# Nanobody substitutions against the C-terminal beta sandwich domain of a *Paenibacillus* alpha-galactosidase

D68 sits on a strand of the target, an acidic side chain beside the greasy L70 and within reach of a proline-bearing loop. That mixture of charge and hydrophobic surface runs through the whole site. D46 adds a second strand acid, E51 and E52 add loop acids, and L53, Y56, F60, P62, V64 and P65 supply nonpolar or aromatic surface.

The target is the alpha-galactosidase C-terminal beta sandwich domain-containing protein from *Paenibacillus antibioticophila*. The binder is a nanobody, numbered here sequentially along its chain rather than by an antibody scheme. All structures and binding outcomes below are computed, and none has been measured.

Target sequence: MLVRVLADGDLAIGFFNLSDGQREISLQFWDLGLPYASGFSLSLKDCWTNEELGVYTERFAPTVPAHDCLVVRAKLVRR

Starting binder sequence: QVQLVESGGSLVQPGGSLRLSCAASGRTDSIKVVGWFRQAPGKEREFVAAITLDGGKTNYADSAKGRFTLSRDNTKNTVYLQMNSLKPDDTAVYYCAARNYPLSRYREGSFAYWGQGTQVTVSS

Structure prediction before any mutation:
């Protein structure tokens, strides 16, 4: 999993599965400095299509198929 | 971990109807998209229809529009594919697939969980 801070303060987050089987790739928001107590959630969009995945709190854990990826743009939102 | 079991496949005459079921077990609260795919002999697996479980948004392949309808039973963790006006070209093994994040991505490689398939044969 790769995380990159963008110029506008959003995050680009890539969930890459290079293995031959599906993998759950868990992102705990406390690892980003965003525990529940921070008051922030993340609004996620697909970087390819801009389709919304929704608003997530504390964690996001996609199960990524073999040899596939999910790349999202995350915007911090105050709860 | 999610397990999917399809049922309802059988032999039917042209013009007939079938309802396929996809029953989910395990971490079913994590499922966000359920899709149906099919594979006819000698062909690649192709998308048929999908439903996003939050909000009930559906999407259908052109071959399914107007003839197939997705629905869901919230109390049974089951998604149904109602297939009407069946044609010989609909003969295939039908697979249920699922994913634990929403998106309008319907290529087979974007689904992590798969059932074993159920045979549908449309023949006179």
């Amino acid at each position: 999993m790769l995380v990159r801070v963008l110029a506008d303060g959003d995050l680009a987050i890539g969930f890459f599965n290079l293995s031959d089987g599906q993998r759950e790739i868990s992102l705990q928001f406390w690892d980003l400095g965003l525990p529940y107590a921070s008051g922030f959630s993340l609004s996620l969009k697909d970087c390819w299509t801009n389709e919304e995945l929704g608003v997530y709190t504390e964690r996001f854990a996609p199960t990524v198929p073999a040899h596939d990826c999910l790349v999202v743009r995350a915007k911090l939102v105050r709860r | 971990q999610v397990q999917l079991v399809e049922s309802g496949g059988s032999l039917v005459q042209p013009g007939g109807s079938l309802r396929l079921s996809c029953a989910a077990s395990g971490r079913t609260d994590s499922i966000k998209v359920v899709g149906w795919f099919r594979q006819a002999p000698g062909k690649e697996r192709e998308f048929v229809a999908a439903i996003t479980l939050d909000g009930g948004k559906t999407n259908y392949a052109d071959s399914a529009k107007g003839r197939f309808t997705l629905s869901r039973d919230n109390t049974k963790n089951t998604v149904y594919l109602q297939m009407n006006s069946l044609k010989p070209d609909d003969t295939a093994v039908y697979y249920c697939a699922a994913r634990n994040y929403p998106l309008s991505r319907y290529r087979e490689g974007s689904f992590a969980y798969w059932g074993q398939g159920t045979q549908v044969t449309v023949s006179s």

In the starting model, the long CDR3 loop does most of the work. Binder R105 and R107 form salt bridges with target D46 and D68. Y101 packs on F60, P62 and L70, while P102 and L103 both meet L53. S104 hydrogen-bonds to E51, and N100 bonds and packs around P62 and T63. Outside CDR3, R27 in CDR1 pairs with E24 but also lies near the like-charged R59. Each trial below is compared with the baseline, meaning the best design so far.

## 1. S104R

The substitution S104R, in the middle of CDR3, is predicted to weaken binding. In the baseline, S104 holds target E51 twice, through its backbone and through its small hydroxyl side chain. R104 keeps the backbone bond but replaces the side-chain bond with packing against E51. Nearby, binder R105 loses its hydrogen bond to the backbone of C69. An arginine beside a glutamate looks promising on charge alone, yet no salt bridge appears in the model. A likely reason for the loss is that the larger side chain fits this spot less well than serine. S104 stays in the baseline.

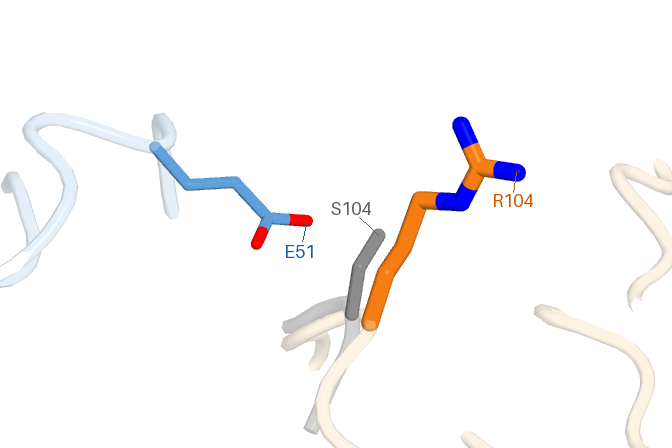
Close-up of S104R, with the old side chain in gray, the new one in orange and target residue E51 in blue. Throughout, dashed lines are the polar contacts of just the one model drawn; the text goes by what most predictions agree on, which may be fewer bonds.

## 2. N100H

Near the start of CDR3, N100H is predicted to strengthen binding, and H100 enters the baseline. The local contacts alone would not suggest this. N100 hydrogen-bonds to T63 and to the backbone of A61 and T63, and packs on P62 and T63, whereas H100 makes only slight contact with Y56.

The binder also shifts on the target. Y101 gains a hydrogen bond to the backbone of T63, and R107 and S110 now pack on P65. In exchange, R27 loses both its salt bridge with E24 and its awkward closeness to R59, and R105 loses its bond to the backbone of C69. The gain may come from this rearrangement rather than from histidine itself, but the contacts do not settle the matter.

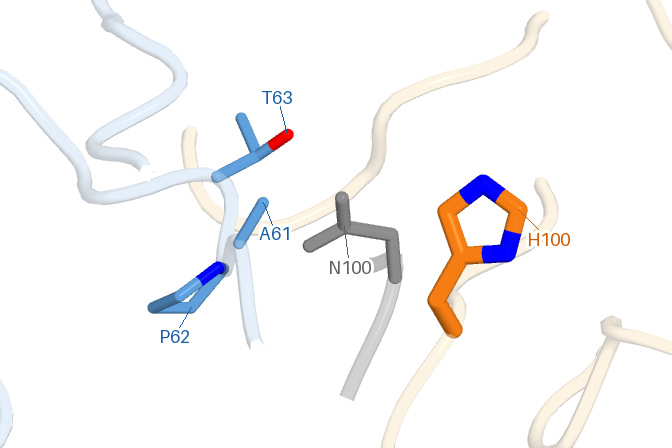
Close-up of N100H with target residues A61, P62 and T63.

## 3. P102T

P102T changes the CDR3 residue that packs on target L53, and it is predicted to weaken binding greatly. With T102 in place, the model no longer settles on a dependable arrangement of the two proteins, so there are no new contacts to read. Threonine is more polar than proline, which may make it a poorer partner for leucine in this setting. The baseline keeps P102.

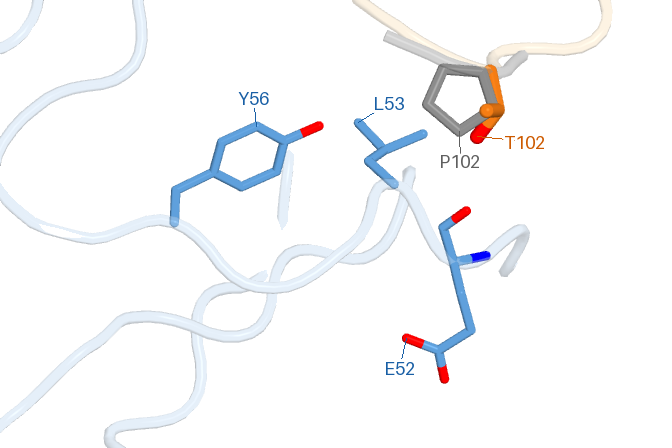
Close-up of P102T, laid onto the earlier design's pose, with target residues E52, L53 and Y56.

## 4. Y101F and R107Y

This trial combines two CDR3 substitutions, Y101F and R107Y. Together they are predicted to weaken binding greatly, and neither is carried forward. Y101 packs on F60, P62 and L70 and hydrogen-bonds to the backbone of T63. Phenylalanine keeps the aromatic ring but has no hydroxyl for such a bond. R107 packs on P65 and forms a salt bridge with D68, which an uncharged tyrosine cannot replace. The predicted complex loses its definition, and this pair alone cannot show which substitution matters more.

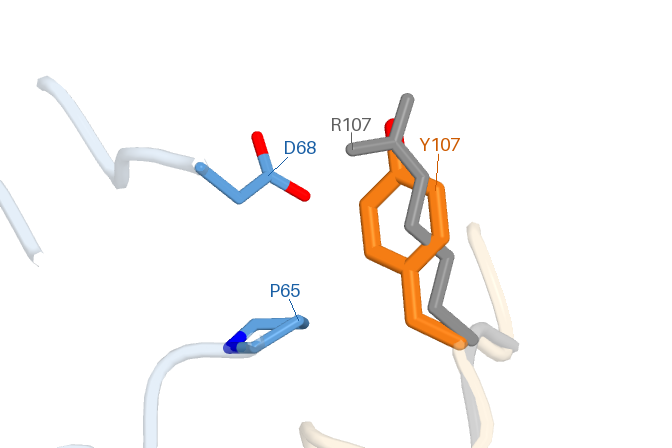
Close-up of R107Y, laid onto the earlier design's pose, with target residues P65 and D68.

## 5. Y101R and S110A

Here Y101R is paired with S110A, further along CDR3. The combination is predicted to weaken binding by a large margin, so Y101 and S110 remain. Y101 lies against the nonpolar cluster of F60, P62 and L70, where a charged arginine is a doubtful replacement for an aromatic ring. S110 packs on P65, and alanine would offer a smaller side chain there. Once again no reliable binding arrangement emerges, and the two effects cannot be separated from this result.

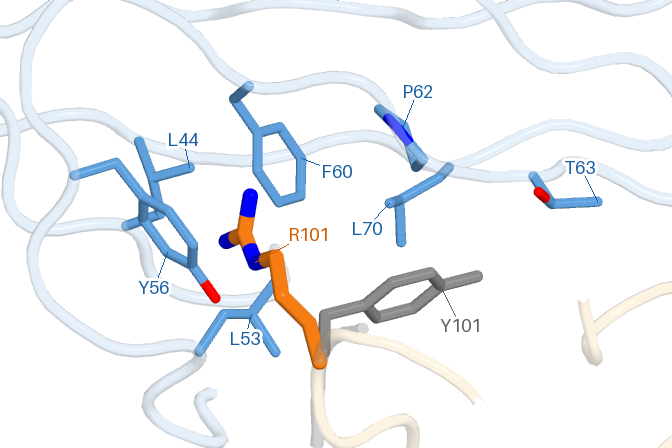
Close-up of Y101R, laid onto the earlier design's pose, with target residues including L53, F60, P62, T63 and L70.

## 6. Y101R

Now Y101R is tried alone, and binding is again predicted to weaken greatly. The substitution is therefore damaging without any help from S110A, whose own effect remains unknown. The baseline tyrosine combines aromatic packing on F60, P62 and L70 with a hydrogen bond to the backbone of T63. Arginine can form hydrogen bonds, but it brings a positive charge to a largely nonpolar patch, which probably explains why the modelled interface fails to hold together. Y101 is retained.

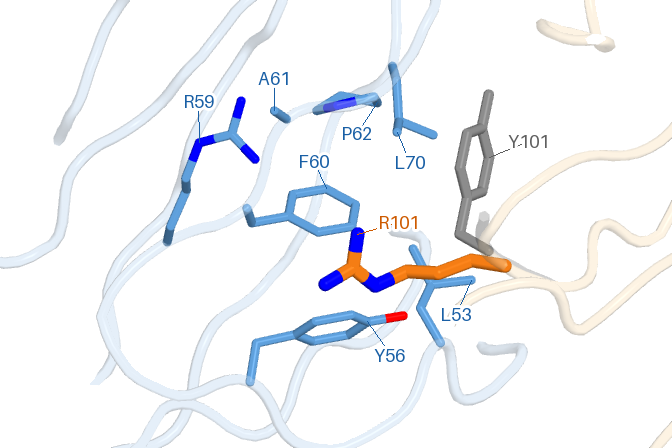
Close-up of Y101R, laid onto the earlier design's pose, with target residues including L53, Y56, F60, P62 and L70.

## 7. R105Y

Replacing the central CDR3 arginine, R105Y is predicted to weaken binding greatly. In the baseline, R105 forms a salt bridge with target D46. Tyrosine is neutral at ordinary pH and cannot supply that charge pairing, which is the simplest explanation for the drop. The model finds no trustworthy placement for the variant, so any new contacts made by Y105 are unknown. R105 stays.

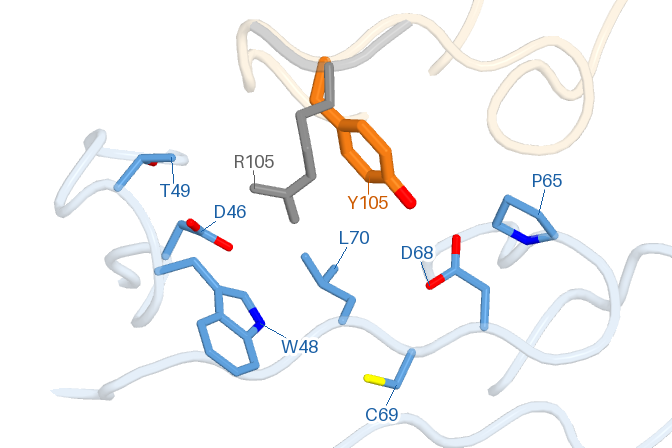
Close-up of R105Y, laid onto the earlier design's pose, with target residues including D46, W48, D68 and C69.

## 8. H100N and P102T

Two substitutions are made together: H100N, which restores the starting residue, and P102T, which is tested again beside it. The predicted effect is a large weakening of binding, and the baseline keeps H100 and P102. H100 has only a slight contact with Y56 to lose, while P102 gives up its packing on L53. P102T also fails alone in this baseline, so restoring asparagine does not rescue it. The predicted pose is too uncertain to show how N100 or T102 would sit.

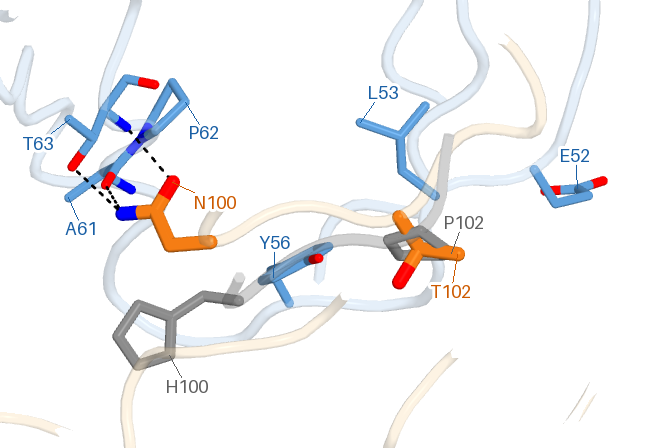
Close-up of H100N and P102T with target residues E52, L53, Y56, A61, P62 and T63.

## 9. R107Y

R107Y, now separated from Y101F, is by itself predicted to weaken binding greatly. R107 has two roles in the baseline, packing on P65 and forming a salt bridge with D68. Tyrosine might still pack on a proline, but it cannot provide a positive charge for D68, and losing that pairing is the likely problem. The variant has no well-defined interface in the model. R107 remains, and the separate effect of Y101F is still untested.

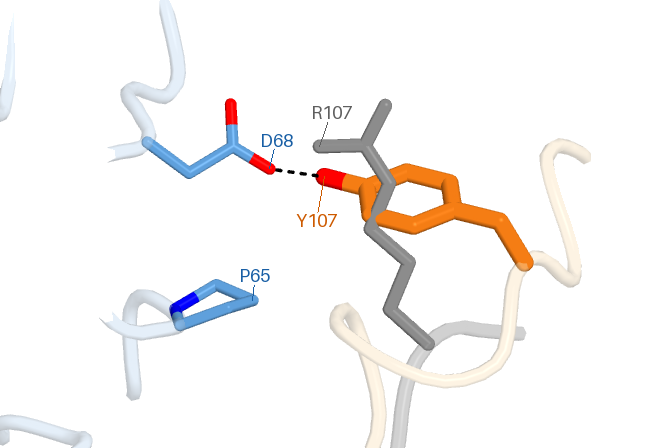
Close-up of R107Y with target residues P65 and D68.

## 10. S104Y

At the position facing target E51, S104Y is predicted to weaken binding by a wide margin. S104 contributes a backbone hydrogen bond and a side-chain hydrogen bond, both to E51. Tyrosine also carries a hydroxyl, so polarity alone does not explain the result. Its much greater bulk is a more plausible cause, in line with the weaker prediction for arginine here. The computed complex is not well enough defined to test that idea, and S104 is kept.

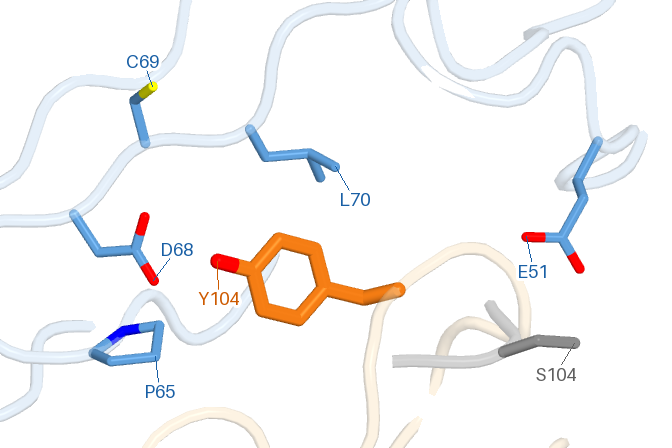
Close-up of S104Y, laid onto the earlier design's pose, with target residues E51, P65, D68, C69 and L70.

## 11. F111L

F111L, near the end of CDR3, is predicted to weaken binding greatly. The only baseline contact listed for F111 is a hydrogen bond from its backbone to target Q22. Leucine has a backbone too, so the contacts do not explain so large an effect. The swap removes an aromatic ring, which may matter to the shape of the loop, but that is conjecture. No dependable interface is predicted, and F111 stays in the baseline.

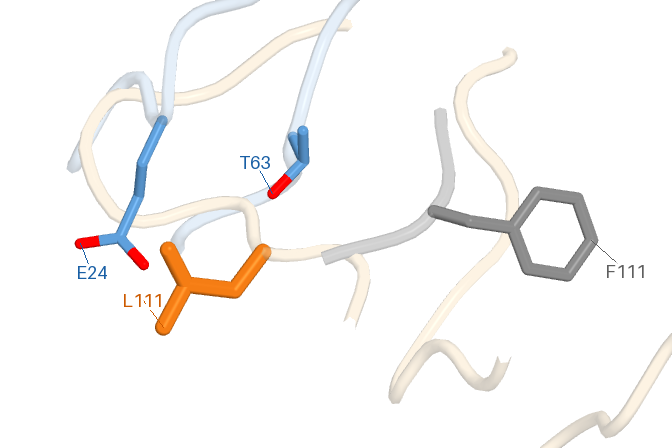
Close-up of F111L, laid onto the earlier design's pose, with target residues E24 and T63.

## 12. S110W

S110W puts a large aromatic residue late in CDR3, and it is predicted to strengthen binding. S110 packs only on P65, whereas W110 spreads across V64, P65 and L70. R105 also regains its hydrogen bond to the backbone of C69, although L103 loses its packing on E51. The broad nonpolar surface of tryptophan probably suits this patch better than a small polar serine. W110 joins H100 in the baseline.

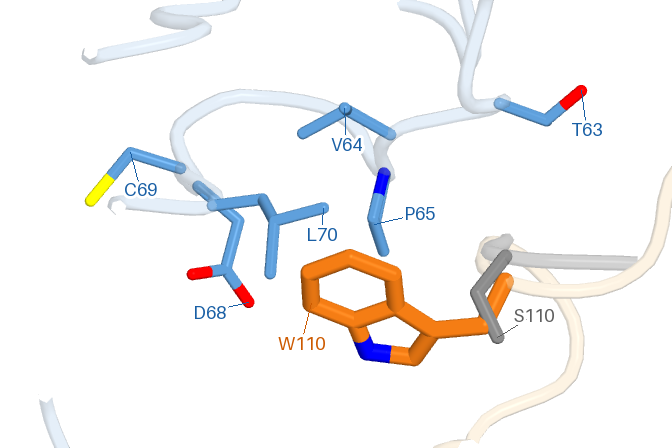
Close-up of S110W with target residues T63, V64, P65, D68, C69 and L70.

## 13. H100N and P102T

The paired substitutions H100N and P102T return, this time in a baseline that contains W110. They are predicted to strengthen binding, and both are carried forward. N100 forms a backbone hydrogen bond to Y56, where H100 has only a slight contact. T102 still packs on L53 and adds a backbone-to-backbone hydrogen bond with it. L103 recovers its packing on E51, while F111 loses its backbone bond to Q22.

Proline restricts backbone hydrogen bonding more than threonine does, which may help explain the new bond at L53. The same pair fares badly with S110, so its predicted benefit depends on W110 being present. The trial does not divide the credit between N100 and T102.

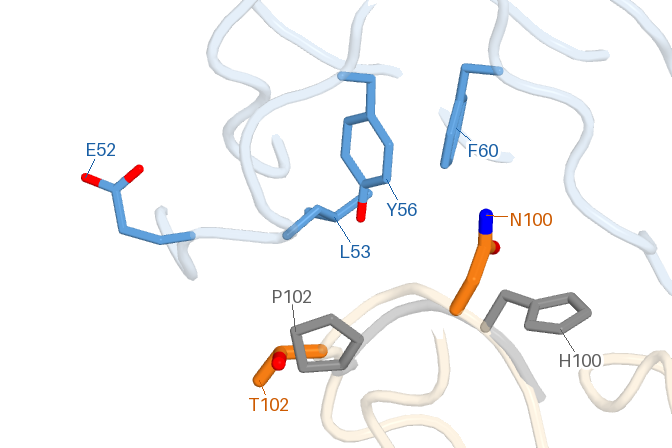
Close-up of P102T and H100N with target residues E52, L53, Y56 and F60.

## 14. L53W

The binder's own L53, in CDR2, is a different residue from target L53. Its substitution, L53W, is predicted to leave binding about the same. Neither leucine nor tryptophan makes a lasting contact with the target in the model, so the extra aromatic surface has nothing evident to act on. The baseline retains the leucine.

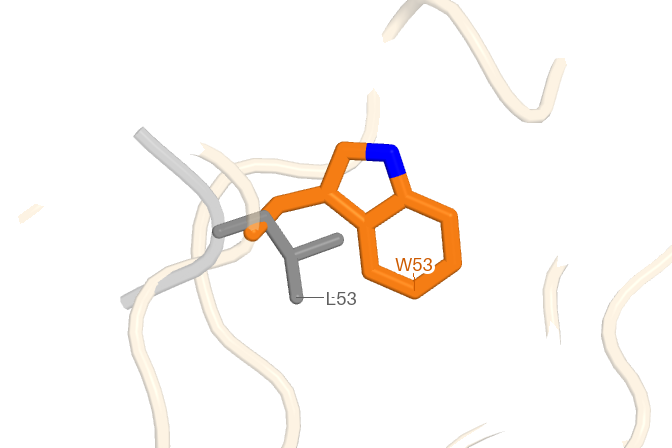
Close-up of L53W in the binder, where no target residue is close enough to be drawn.

## 15. L103A

L103A trims a CDR3 side chain that packs on target D46 and E51, and it is predicted to weaken binding greatly. A103 has only faint contact with E51 and L53.

Neighboring contacts change as well. N100 exchanges its backbone bond to Y56 for a side-chain bond to the backbone of A61, Y101 trades packing on L53 for packing on L70, and T102 loses its backbone pairing with L53. G109 gains a backbone bond to Q22. These gains do not make up for the losses in the prediction, probably because alanine is too small to fill leucine's place. L103 is kept.

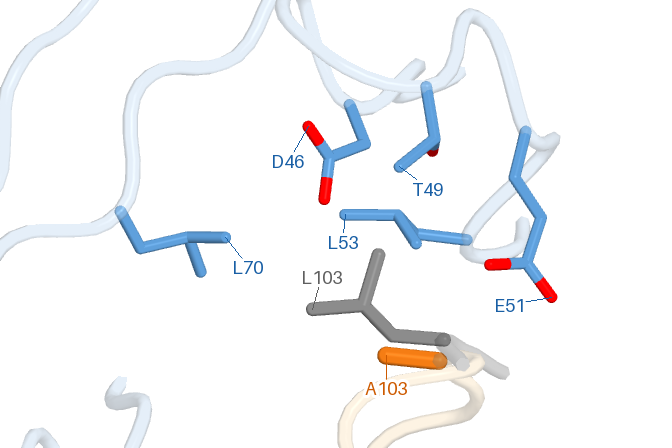
Close-up of L103A with target residues D46, T49, E51, L53 and L70.

## 16. S104L and R107T

The substitutions S104L and R107T are made together in CDR3, and the pair is predicted to weaken binding greatly. S104 gives up a side chain that hydrogen-bonds to E51, and leucine has no polar group to replace it. R107 packs on P65 and pairs with D68, but threonine has no charge for that salt bridge. Either loss could contribute, and the poorly defined model does not separate them. S104 and R107 both remain.

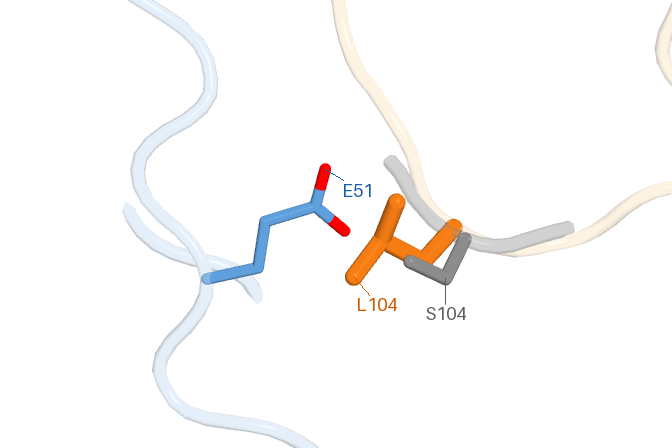
Close-up of S104L with target residue E51.

## The final design

The best design overall is the baseline set in trial 13. It differs from the start by P102T and S110W, with position 100 back to its original asparagine. It is predicted to bind far more strongly than the starting design, through a confidently modelled interface.

Final binder sequence: QVQLVESGGSLVQPGGSLRLSCAASGRTDSIKVVGWFRQAPGKEREFVAAITLDGGKTNYADSAKGRFTLSRDNTKNTVYLQMNSLKPDDTAVYYCAARNYTLSRYREGWFAYWGQGTQVTVSS

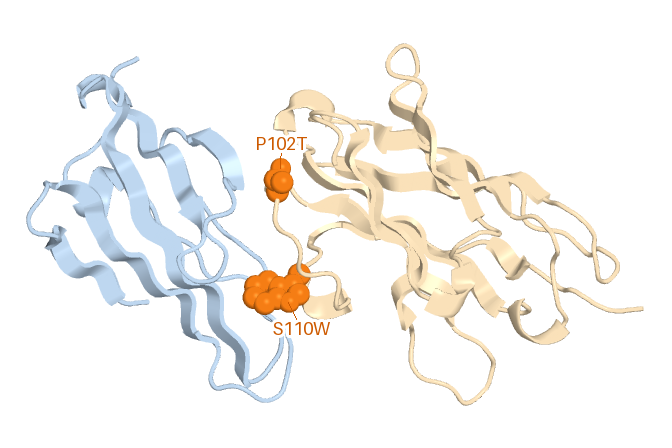
The whole final complex, with the target in pale blue, the binder in pale orange and the side chains that differ from the start shown as orange spheres.

## What this target wants from a binder

The predictions favor a CDR3 that matches the site's alternation of acid and nonpolar surface. Positive charge belongs at positions 105 and 107, opposite D46 and D68. Tyrosine fails at either position, and threonine at 107 fails in company with S104L.

Position 101 favors tyrosine over arginine, since it meets L53, F60 and P62 while bonding to the backbone of T63. Phenylalanine there remains unresolved, having been tried only alongside R107Y. Position 103 needs more bulk than alanine, and leucine serves well. Position 104 favors a small polar serine against E51. Arginine and tyrosine are both predicted to be worse, while the leucine result is clouded by its partner substitution.

Position 110 rewards a broad aromatic side chain over V64, P65 and L70. Threonine at 102 is favored only together with W110 and N100, so it should not be treated as a general improvement. The preference at position 100 also depends on its surroundings. F111 is best left alone, though its contacts do not show why. Enlarging position 53 in CDR2 offers no predicted benefit.

The main things to avoid are removing the arginine charges, placing charge at position 101, and crowding E51 with a bulky residue at position 104.